The target was a DUF6970 domain-containing protein from Dokdonella sp., and the sequence used may represent just one domain of it. The binding site combined a helical surface with a neighbouring strand and the loop that follows it. The binder was a nanobody (VHH).

Target sequence: MKPAMTLATLFAAILAGPSACATNRPMQAEWVAQMIARFEAEPVANPPRRILRYRYRDQFVYYVPPSCCDQPSTLYDAKGKVLCAPDGGLTGRGDGRCTDFREKRSNESLVWSDVRKR

Starting nanobody: QVQLVESGGGSVQAGGSLRLSCAASGQIDDDYVFGWFRQAPGKEREGVAALLRRSGITYYADSVKGRFTVSLDNAKNTVYLQMNSLKPEDTALYYCAAVKSLGALSLYEKRYDYWGQGTQVTVSA

The predicted pose of the binder on its target:
């Protein structure tokens, strides 16, 4: 009787599963969704919180405006790591690491905005 | 649980106007957000406008701001997209979408649970 050869083909299907490119989708969704859930669990802020997505430095980045006048903003990379504070803070100029953000960003999209009444 | 059916698409010359309709049915309460999205040939689907049912608060993509208006007729459970000053770059398949939200707006398509099948808009030069 011929050997059972089904196991080798099943193992190859796992390797041919969604390419590594496709896996970035789930990671983006999870950390952004967690940030949204945290904001939704808090009382509505003044000003209300929001999350914007841009193209910047050849990647998608996520911008969270300052929570208030003197607070810094936060810019996240696609994996949810902080890149910089492009603006906000006492001077309005952030941490100096992304001084070209306003000039070089493109493709603005609203990811999430809190519109609850205070 | 929610069904959405778009209508009102068609062909129009640049500078013209169209009004799209999205008839919504099912279990929809005031915490629903409606969105309009579009996909041009060879491009990714993009958000156009959103409206929160409870308050009527709206948001528009920069590319359509001042030209497009989203509105809701609560009696008919119908969302409209009035499109004025149409341009060839507005040519796309337009989708209505909906999601139950806890007071949030979004033009991010992955936030939306319910989708219509789309209506074609073609704007000729």
């Amino acid at each position: 009787m011929k050997p059972a050869m089904t196991l080798a083909t099943l193992f190859a299907a796992i390797l041919a599963g969604p390419s590594a490119c496709a896996t970035n989708r789930p990671m983006q969704a999870e950390w952004v969704a967690q940030m949204i859930a945290r904001f939704e669990a808090e009382p509505v802020a003044n000003p209300p919180r929001r999350i914007l997505r841009y193209r910047y430095r050849d990647q998608f980045v996520y911008y969270v405006p300052p929570s208030c006048c003197d607070q810094p903003s936060t810019l996240y990379d696609a994996k949810g790591k902080v890149l910089c504070a492009p603006d906000g803070g006492l001077t309005g100029r952030g941490d100096g690491r992304c001084t070209d953000f306003r000039e070089k960003r493109s493709n603005e999209s609203l990811v999430w905005s809190d519109v609850r009444k205070r | 649980q929610v069904q959405l059916v778009e209508s009102g698409g068609g062909s129009v010359q640049a500078g013209g106007s169209l009004r799209l309709s999205c008839a919504a049915s099912g279990q929809i309460d005031d915490d629903y957000v409606f969105g309009w999205f579009r996909q041009a040939p060879g491009k990714e689907r993009e958000g156009v406008a959103a409206l929160l049912r409870r308050s009527g608060i709206t948001y528009y993509a920069d590319s359509v701001k001042g030209r497009f208006t989203v509105s809701l007729d609560n009696a008919k459970n119908t969302v409209y997209l009035q499109m004025n000053s149409l341009k060839p770059e507005d040519t796309a398949l337009y989708y209505c979408a909906a999601v139950k939200s806890l007071g949030a707006l979004s033009l991010y398509e992955k936030r939306y649970d319910y989708w219509g099948q789309g209506t074609q808009v073609t704007v000729s030069a």

All structures and binding outcomes here came from a model, and none was measured. Residues are numbered sequentially along each chain, not by an antibody scheme.

At the start, the nanobody's CDR3 loop lay along target residues Leu110 to Arg116, hydrogen-bonding to their backbone. Mutations were always in the binder, in CDR3 unless stated otherwise. Each design was made from, and compared with, the best so far, called the reference. The starting nanobody was the first reference.

Design 1 combined p.Tyr59Phe in CDR2 with p.Leu105Ile and p.Arg111Ser. Tyr59 had rested on target Leu110, while Leu105 had made a backbone hydrogen bond with target Ser113 and packed against Val115. Arg111 had lain against target Ile36 and formed a salt bridge with Glu40. Predicted binding was greatly reduced. The model could not place the binder reliably. Losing the salt bridge may have mattered, but the three effects could not be separated.

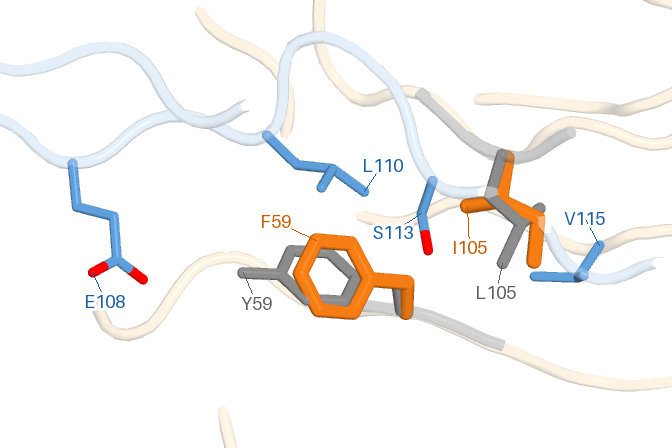
Mutations p.Leu105Ile and p.Tyr59Phe overlaid on the reference pose, with old side chains gray, new ones orange, and target Glu108, Leu110, Ser113 and Val115 blue. Here and below, any dashes link polar atoms that lie close in one sampled model; the text follows the consensus of the predictions, so the two can differ.

Design 2 carried only p.Leu105Gly, at the residue that had touched target Ser113 and Val115. It was a far poorer predicted binder, with no dependable pose. Glycine can still form backbone hydrogen bonds, so the likely costs were lost hydrophobic packing and a more flexible loop.

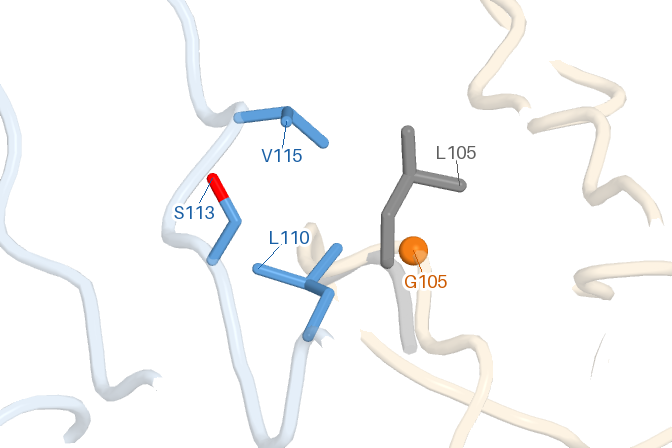
Mutation p.Leu105Gly overlaid on the reference pose, with target Leu110, Ser113 and Val115.

Design 3 introduced p.Ala104Leu, p.Leu105Lys and p.Ser106Val. On either side of Leu105, Ala104 had sat against target Trp112 and Ser106 had hydrogen-bonded to the backbone of target Val111. The set was predicted to diminish binding severely, and the complex became uncertain. Added bulk, a charge beside target Val115 and a missing hydroxyl were all possible causes.

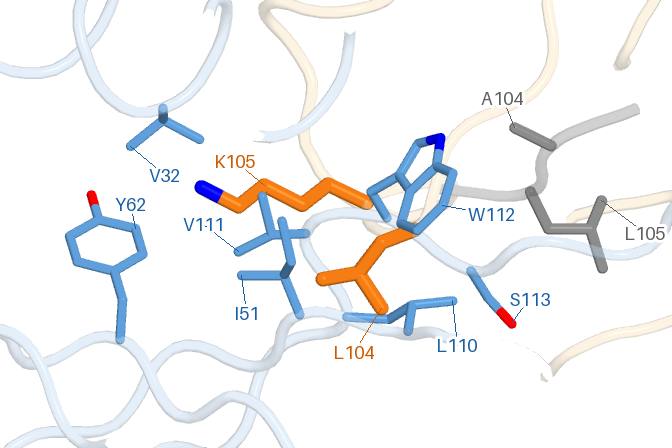
Mutations p.Ala104Leu and p.Leu105Lys overlaid on the reference pose, near target Leu110 to Ser113.

Design 4 brought together p.Gly103Thr, p.Leu107Ser and p.Tyr108Met. Gly103 had paired its backbone with target Val115 and Arg116. Leu107 and Tyr108 had done likewise with target Leu110, and the tyrosine had also leaned on target Val111. Predicted binding was sharply reduced, and no reliable pose emerged. Side chains influence backbone shape, so these mutations may together have disturbed the pairing.

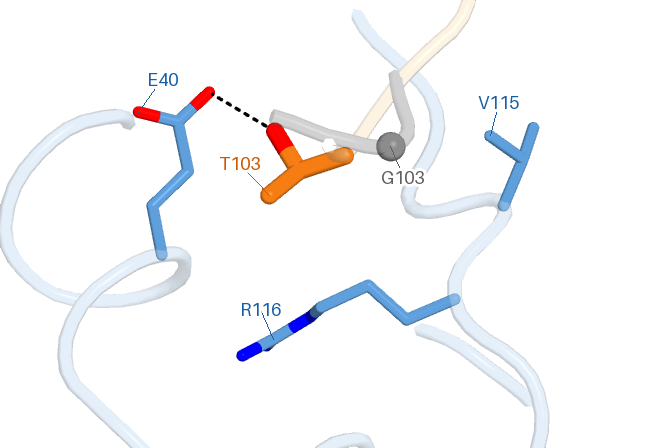
Mutation p.Gly103Thr beside target Glu40, Val115 and Arg116.

Design 5 paired p.Leu102Tyr with p.Leu107Met. Leu102 had only grazed target Arg116, whereas Leu107 had bonded through its backbone to target Leu110. The result was a poorer predicted binder. Its placement was uncertain, leaving no contacts to show which mutation was responsible.

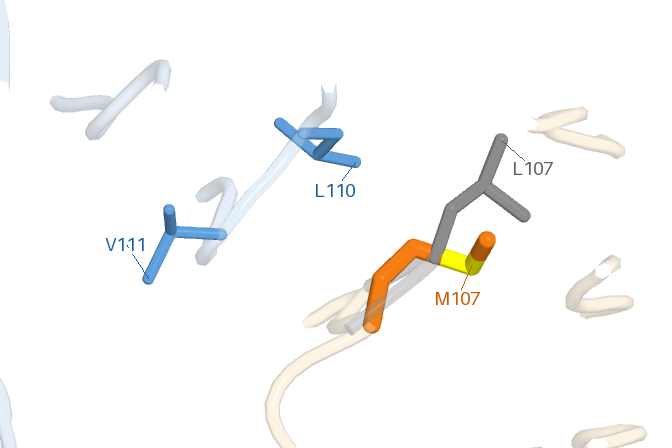
Mutation p.Leu107Met beside target Leu110 and Val111.

In design 6, p.Tyr108Val replaced the ring that had rested on target Val111. Predicted binding was reduced, and the model settled on no convincing complex. Valine is hydrophobic but short, and it probably could not cover the surface that tyrosine had reached.

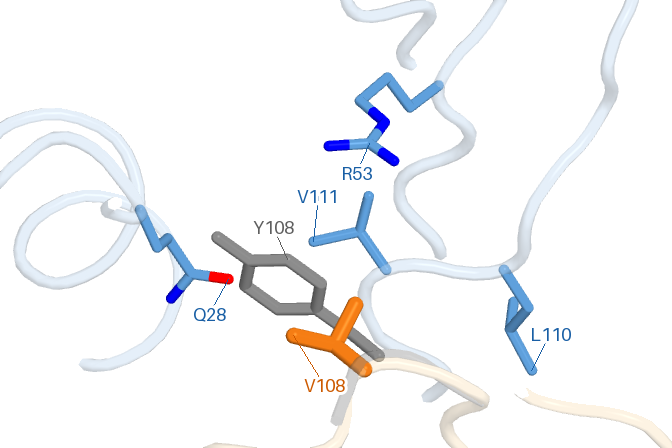
Mutation p.Tyr108Val with target Gln28, Arg53, Leu110 and Val111.

Design 7 made the single mutation p.Ala104Ile, where alanine had met target Trp112. This was predicted to diminish binding greatly. No trustworthy pose remained, but crowding was a reasonable inference: a loop lying close against its partner leaves little room for a branched side chain. The leucine in design 3 may have met the same problem.

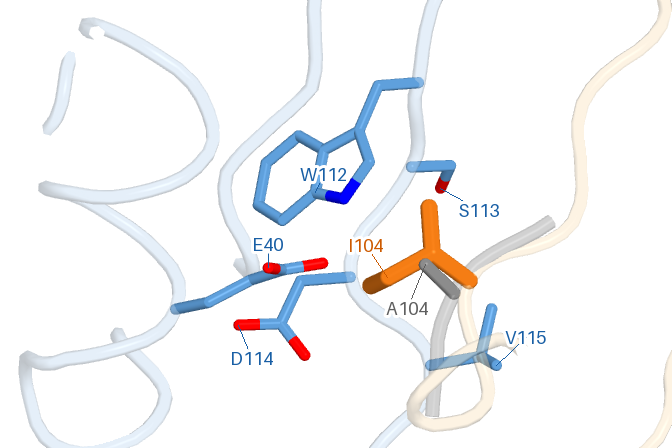
Mutation p.Ala104Ile overlaid on the reference pose, with target Glu40 and Trp112 to Val115.

Design 8 carried p.Arg111Tyr, replacing the arginine that had contacted target Ile36 and paired its charge with Glu40. Predicted binding was greatly improved, and this design became the reference. Tyr111 packed against target Ile36, Glu40 and Trp112 and hydrogen-bonded to Glu40. Binder Tyr108 gained contact with target Val32 but lost its backbone bond to Leu110. The new tyrosine probably suited this mixed surface because its ring could span helix and strand while its hydroxyl kept a polar link to the glutamate.

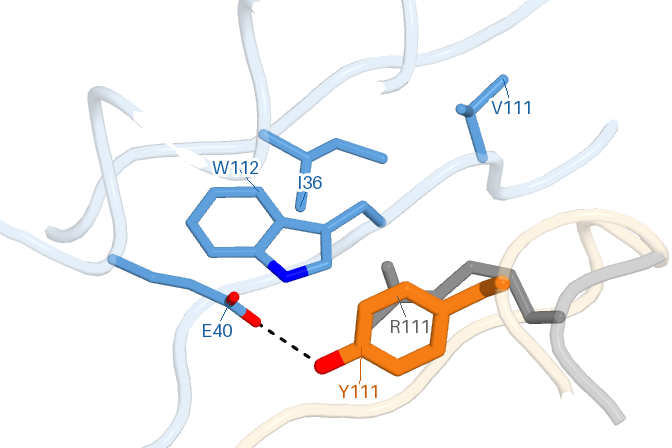
Mutation p.Arg111Tyr among target Ile36, Glu40, Val111 and Trp112.

Design 9 applied p.Tyr59Met and p.Tyr111Val to the new reference. Tyr59 had covered target Leu110, and Tyr111 had bridged target Ile36, Glu40 and Trp112. This was a much poorer predicted binder that could not be positioned with confidence. Valine lacks the reach and hydroxyl of tyrosine, a plausible cause, although the CDR2 mutation may have contributed.

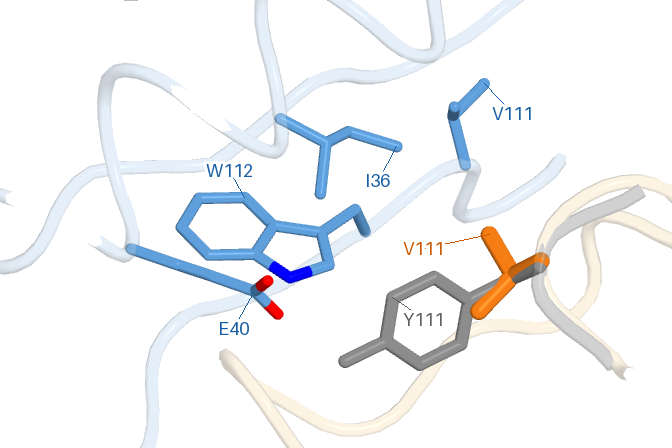
Mutation p.Tyr111Val overlaid on the reference pose, with target Ile36, Glu40, Val111 and Trp112.

Design 10 combined p.Leu105Ile, p.Ser106Val and p.Leu107Arg. The old residues had hydrogen-bonded to the target backbone at Ser113, Val111 and Leu110, respectively. Predicted binding was strongly reduced, with no clear binding mode. Changing three consecutive residues may have distorted the segment that followed the target strand, though none could be blamed individually.

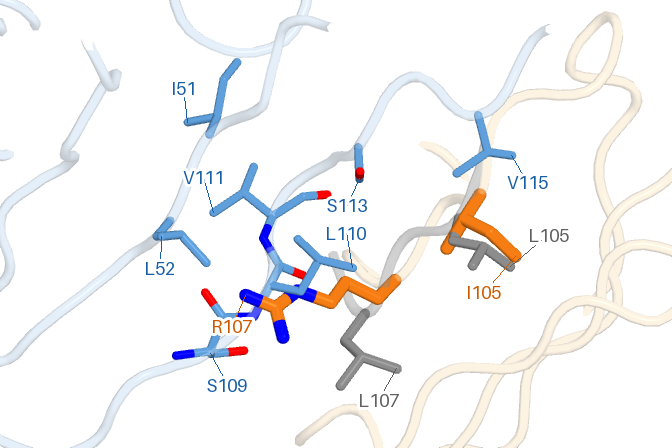
Mutations p.Leu107Arg and p.Leu105Ile overlaid on the reference pose, near target Leu110, Val111, Ser113 and Val115.

Design 11 paired p.Ala104Gly with p.Leu105Ile. Ala104 had touched target Trp112, and Leu105 had engaged target Ser113 and Val115. The pair was predicted to boost binding, and both mutations joined Tyr111 in the reference. Ile105 kept the leucine's contacts, while Gly104 merely brushed target Glu40 and Trp112 to Val115. Binder Leu102 now packed against target Glu40, and Gly103 lost its backbone bond to target Arg116. Glycine may have let the loop settle more comfortably, consistent with the losses seen with bulky residues there, but neither mutation was tested alone. Isoleucine at 105, also present in designs 1 and 10, was evidently acceptable in this setting.

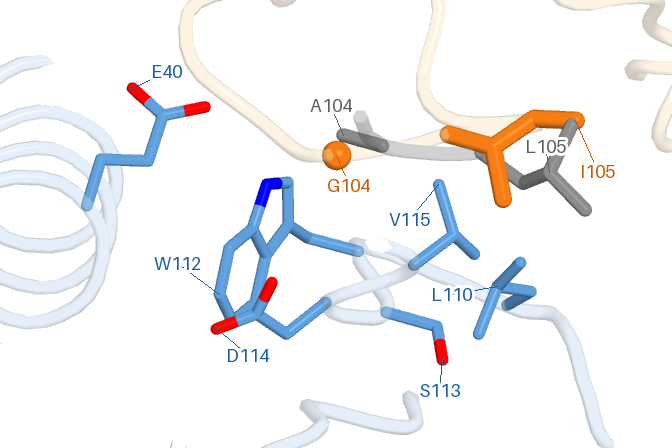
Mutations p.Leu105Ile and p.Ala104Gly with target Glu40, Leu110 and Trp112 to Val115.

Design 12 introduced p.Ser101His at a residue that had made only glancing contact with target Glu40. It was a far poorer predicted binder. The histidine found no lasting partner on the target. In the binder framework, Glu44 lost a salt bridge to target Arg53, and Asp62 no longer sat near the similarly charged target Glu108. Local contacts did not explain the outcome, though these distant changes suggested that the nanobody had shifted.

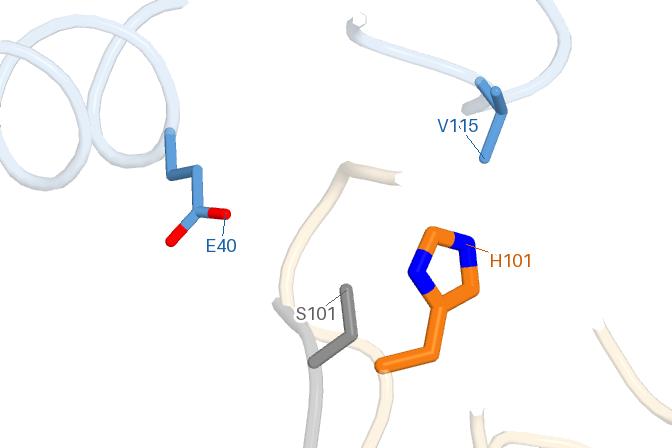
Mutation p.Ser101His with target Glu40 and Val115.

Design 13 carried p.Tyr108Arg and p.Tyr111Phe. Tyr108 had packed against target Val32 and Val111, and Tyr111 against target Ile36 and Trp112, with a hydrogen bond to Glu40. Predicted binding was greatly reduced, and the pose was unreliable. Arginine brought charge to a hydrophobic patch, and phenylalanine had no hydroxyl to offer the glutamate. Either or both could have been responsible.

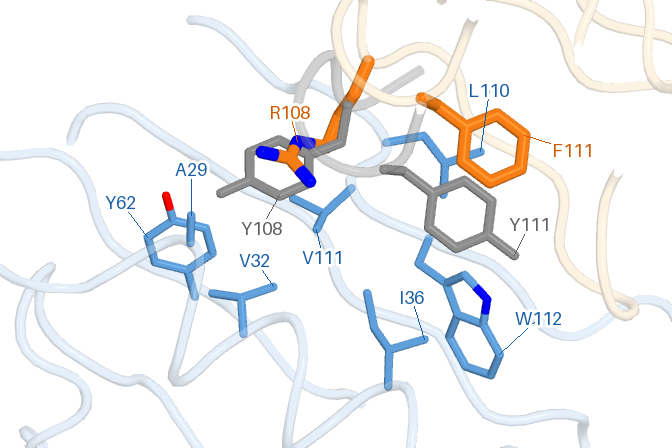
Mutations p.Tyr108Arg and p.Tyr111Phe near target Val32, Ile36, Val111 and Trp112.

In design 14, p.Ser106Thr added a methyl group to the residue that had bonded to the backbone of target Val111. It was predicted to diminish binding severely. Thr106 kept the bond and packed against target Trp112, while binder Tyr111 lost Trp112 and touched target Ala33 instead. Binder Ser101 gained a hydrogen bond to target Glu40, but the framework salt bridge to target Arg53 disappeared. The methyl may have displaced the tyrosine, gaining one contact at the expense of a more useful one.

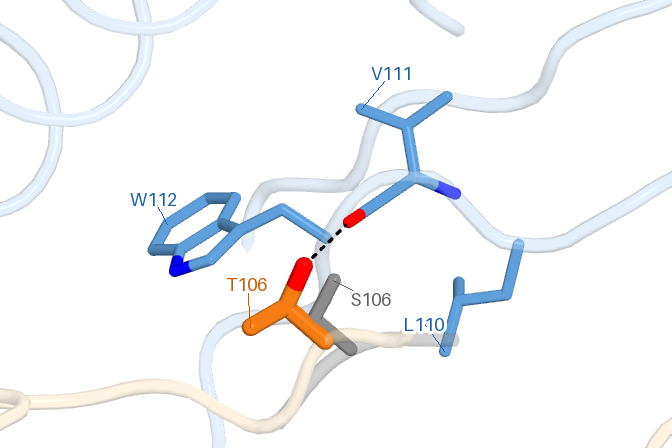
Mutation p.Ser106Thr beside target Leu110, Val111 and Trp112.

Design 15 made the mutation p.Gly103Ser, where glycine had shared a backbone bond with target Val115. Predicted binding was reduced. Serine retained that bond, hydrogen-bonded to target Glu40 and packed against both Glu40 and Arg116, but binder Leu102 lost its hold on the glutamate. Perhaps the loop needed a shape that glycine adopts more easily, which would also fit the threonine in design 4.

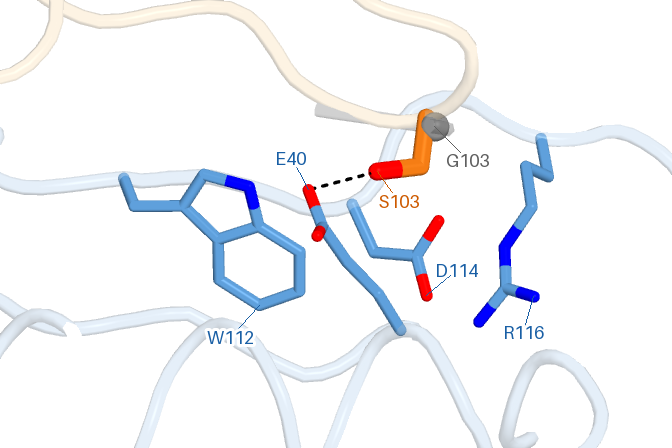
Mutation p.Gly103Ser with target Glu40, Trp112, Asp114 and Arg116.

Design 16 combined p.Leu52Val in CDR2 with p.Lys100Val and p.Leu102Lys. Leu52 had lightly touched target Val115, Lys100 had made no consistent target contact, and Leu102 had rested on target Glu40. This was a better predicted binder and became the reference. Val52 and Val100 remained peripheral, Lys102 packed against target Glu40, and Gly103 regained its backbone bond to target Arg116. A positive charge near the glutamate may have helped, but no salt bridge to it was seen, and the gain belonged to the three mutations together.

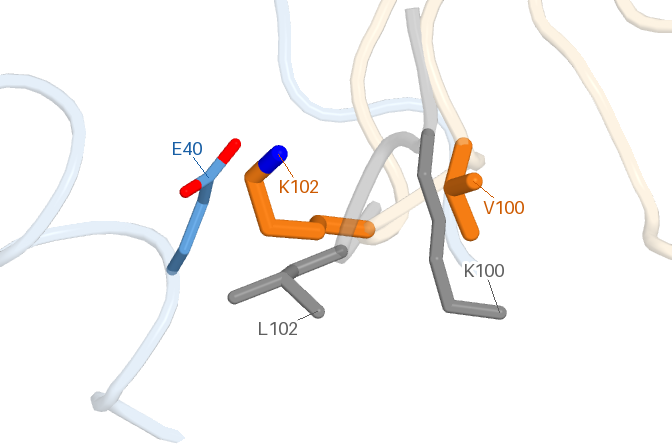
Mutations p.Leu102Lys and p.Lys100Val with target Glu40.

Design 16 was the best overall and a far better predicted binder than the starting nanobody, with a confidently modelled interface. It carried p.Leu52Val, p.Lys100Val, p.Leu102Lys, p.Ala104Gly, p.Leu105Ile and p.Arg111Tyr.

Final sequence: QVQLVESGGGSVQAGGSLRLSCAASGQIDDDYVFGWFRQAPGKEREGVAALVRRSGITYYADSVKGRFTVSLDNAKNTVYLQMNSLKPEDTALYYCAAVVSKGGISLYEKYYDYWGQGTQVTVSA

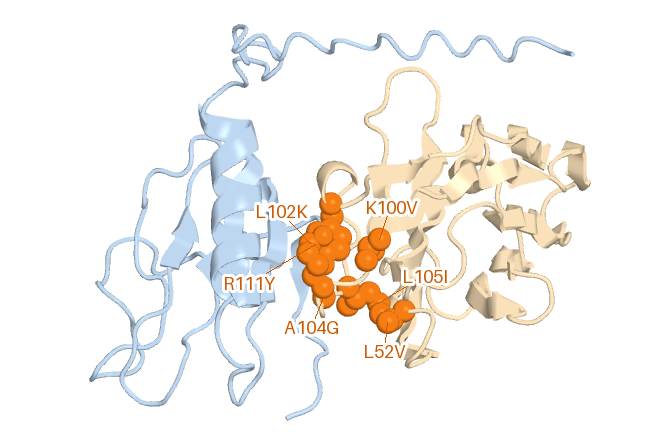
The whole final complex, with the target pale blue, the binder pale orange and the side chains that differ from the start as orange spheres.

Taken together, the predictions favored a CDR3 that followed the target backbone from Leu110 to Arg116, attached by hydrogen bonds from binder positions 103, 105, 106 and 107. They preferred small residues in and near this stretch: serine at 101 and 106, glycine at 103, and glycine or alanine at 104. Position 105 called for a hydrophobic side chain, leucine or isoleucine, against target Val115. Leucine remained at 107, although it was never changed alone.

Toward the helix, the predictions favored tyrosine at binder position 108, over target Val32 and Val111, and at position 111, against target Ile36 and Trp112 with a hydrogen bond to Glu40. The latter was the only gain traced to a single mutation. Lysine at 102 suited target Glu40 as part of a combination. Around this core, binder Ile57 and Tyr59 covered target Val115 and Leu110, and binder Glu44 paired with target Arg53.

The predictions argued against enlarging binder positions 101, 103, 104 or 106, removing the side chain at 105, or shortening the one at 108. Added contacts did not guarantee better predicted binding, particularly when a neighbouring residue lost its own.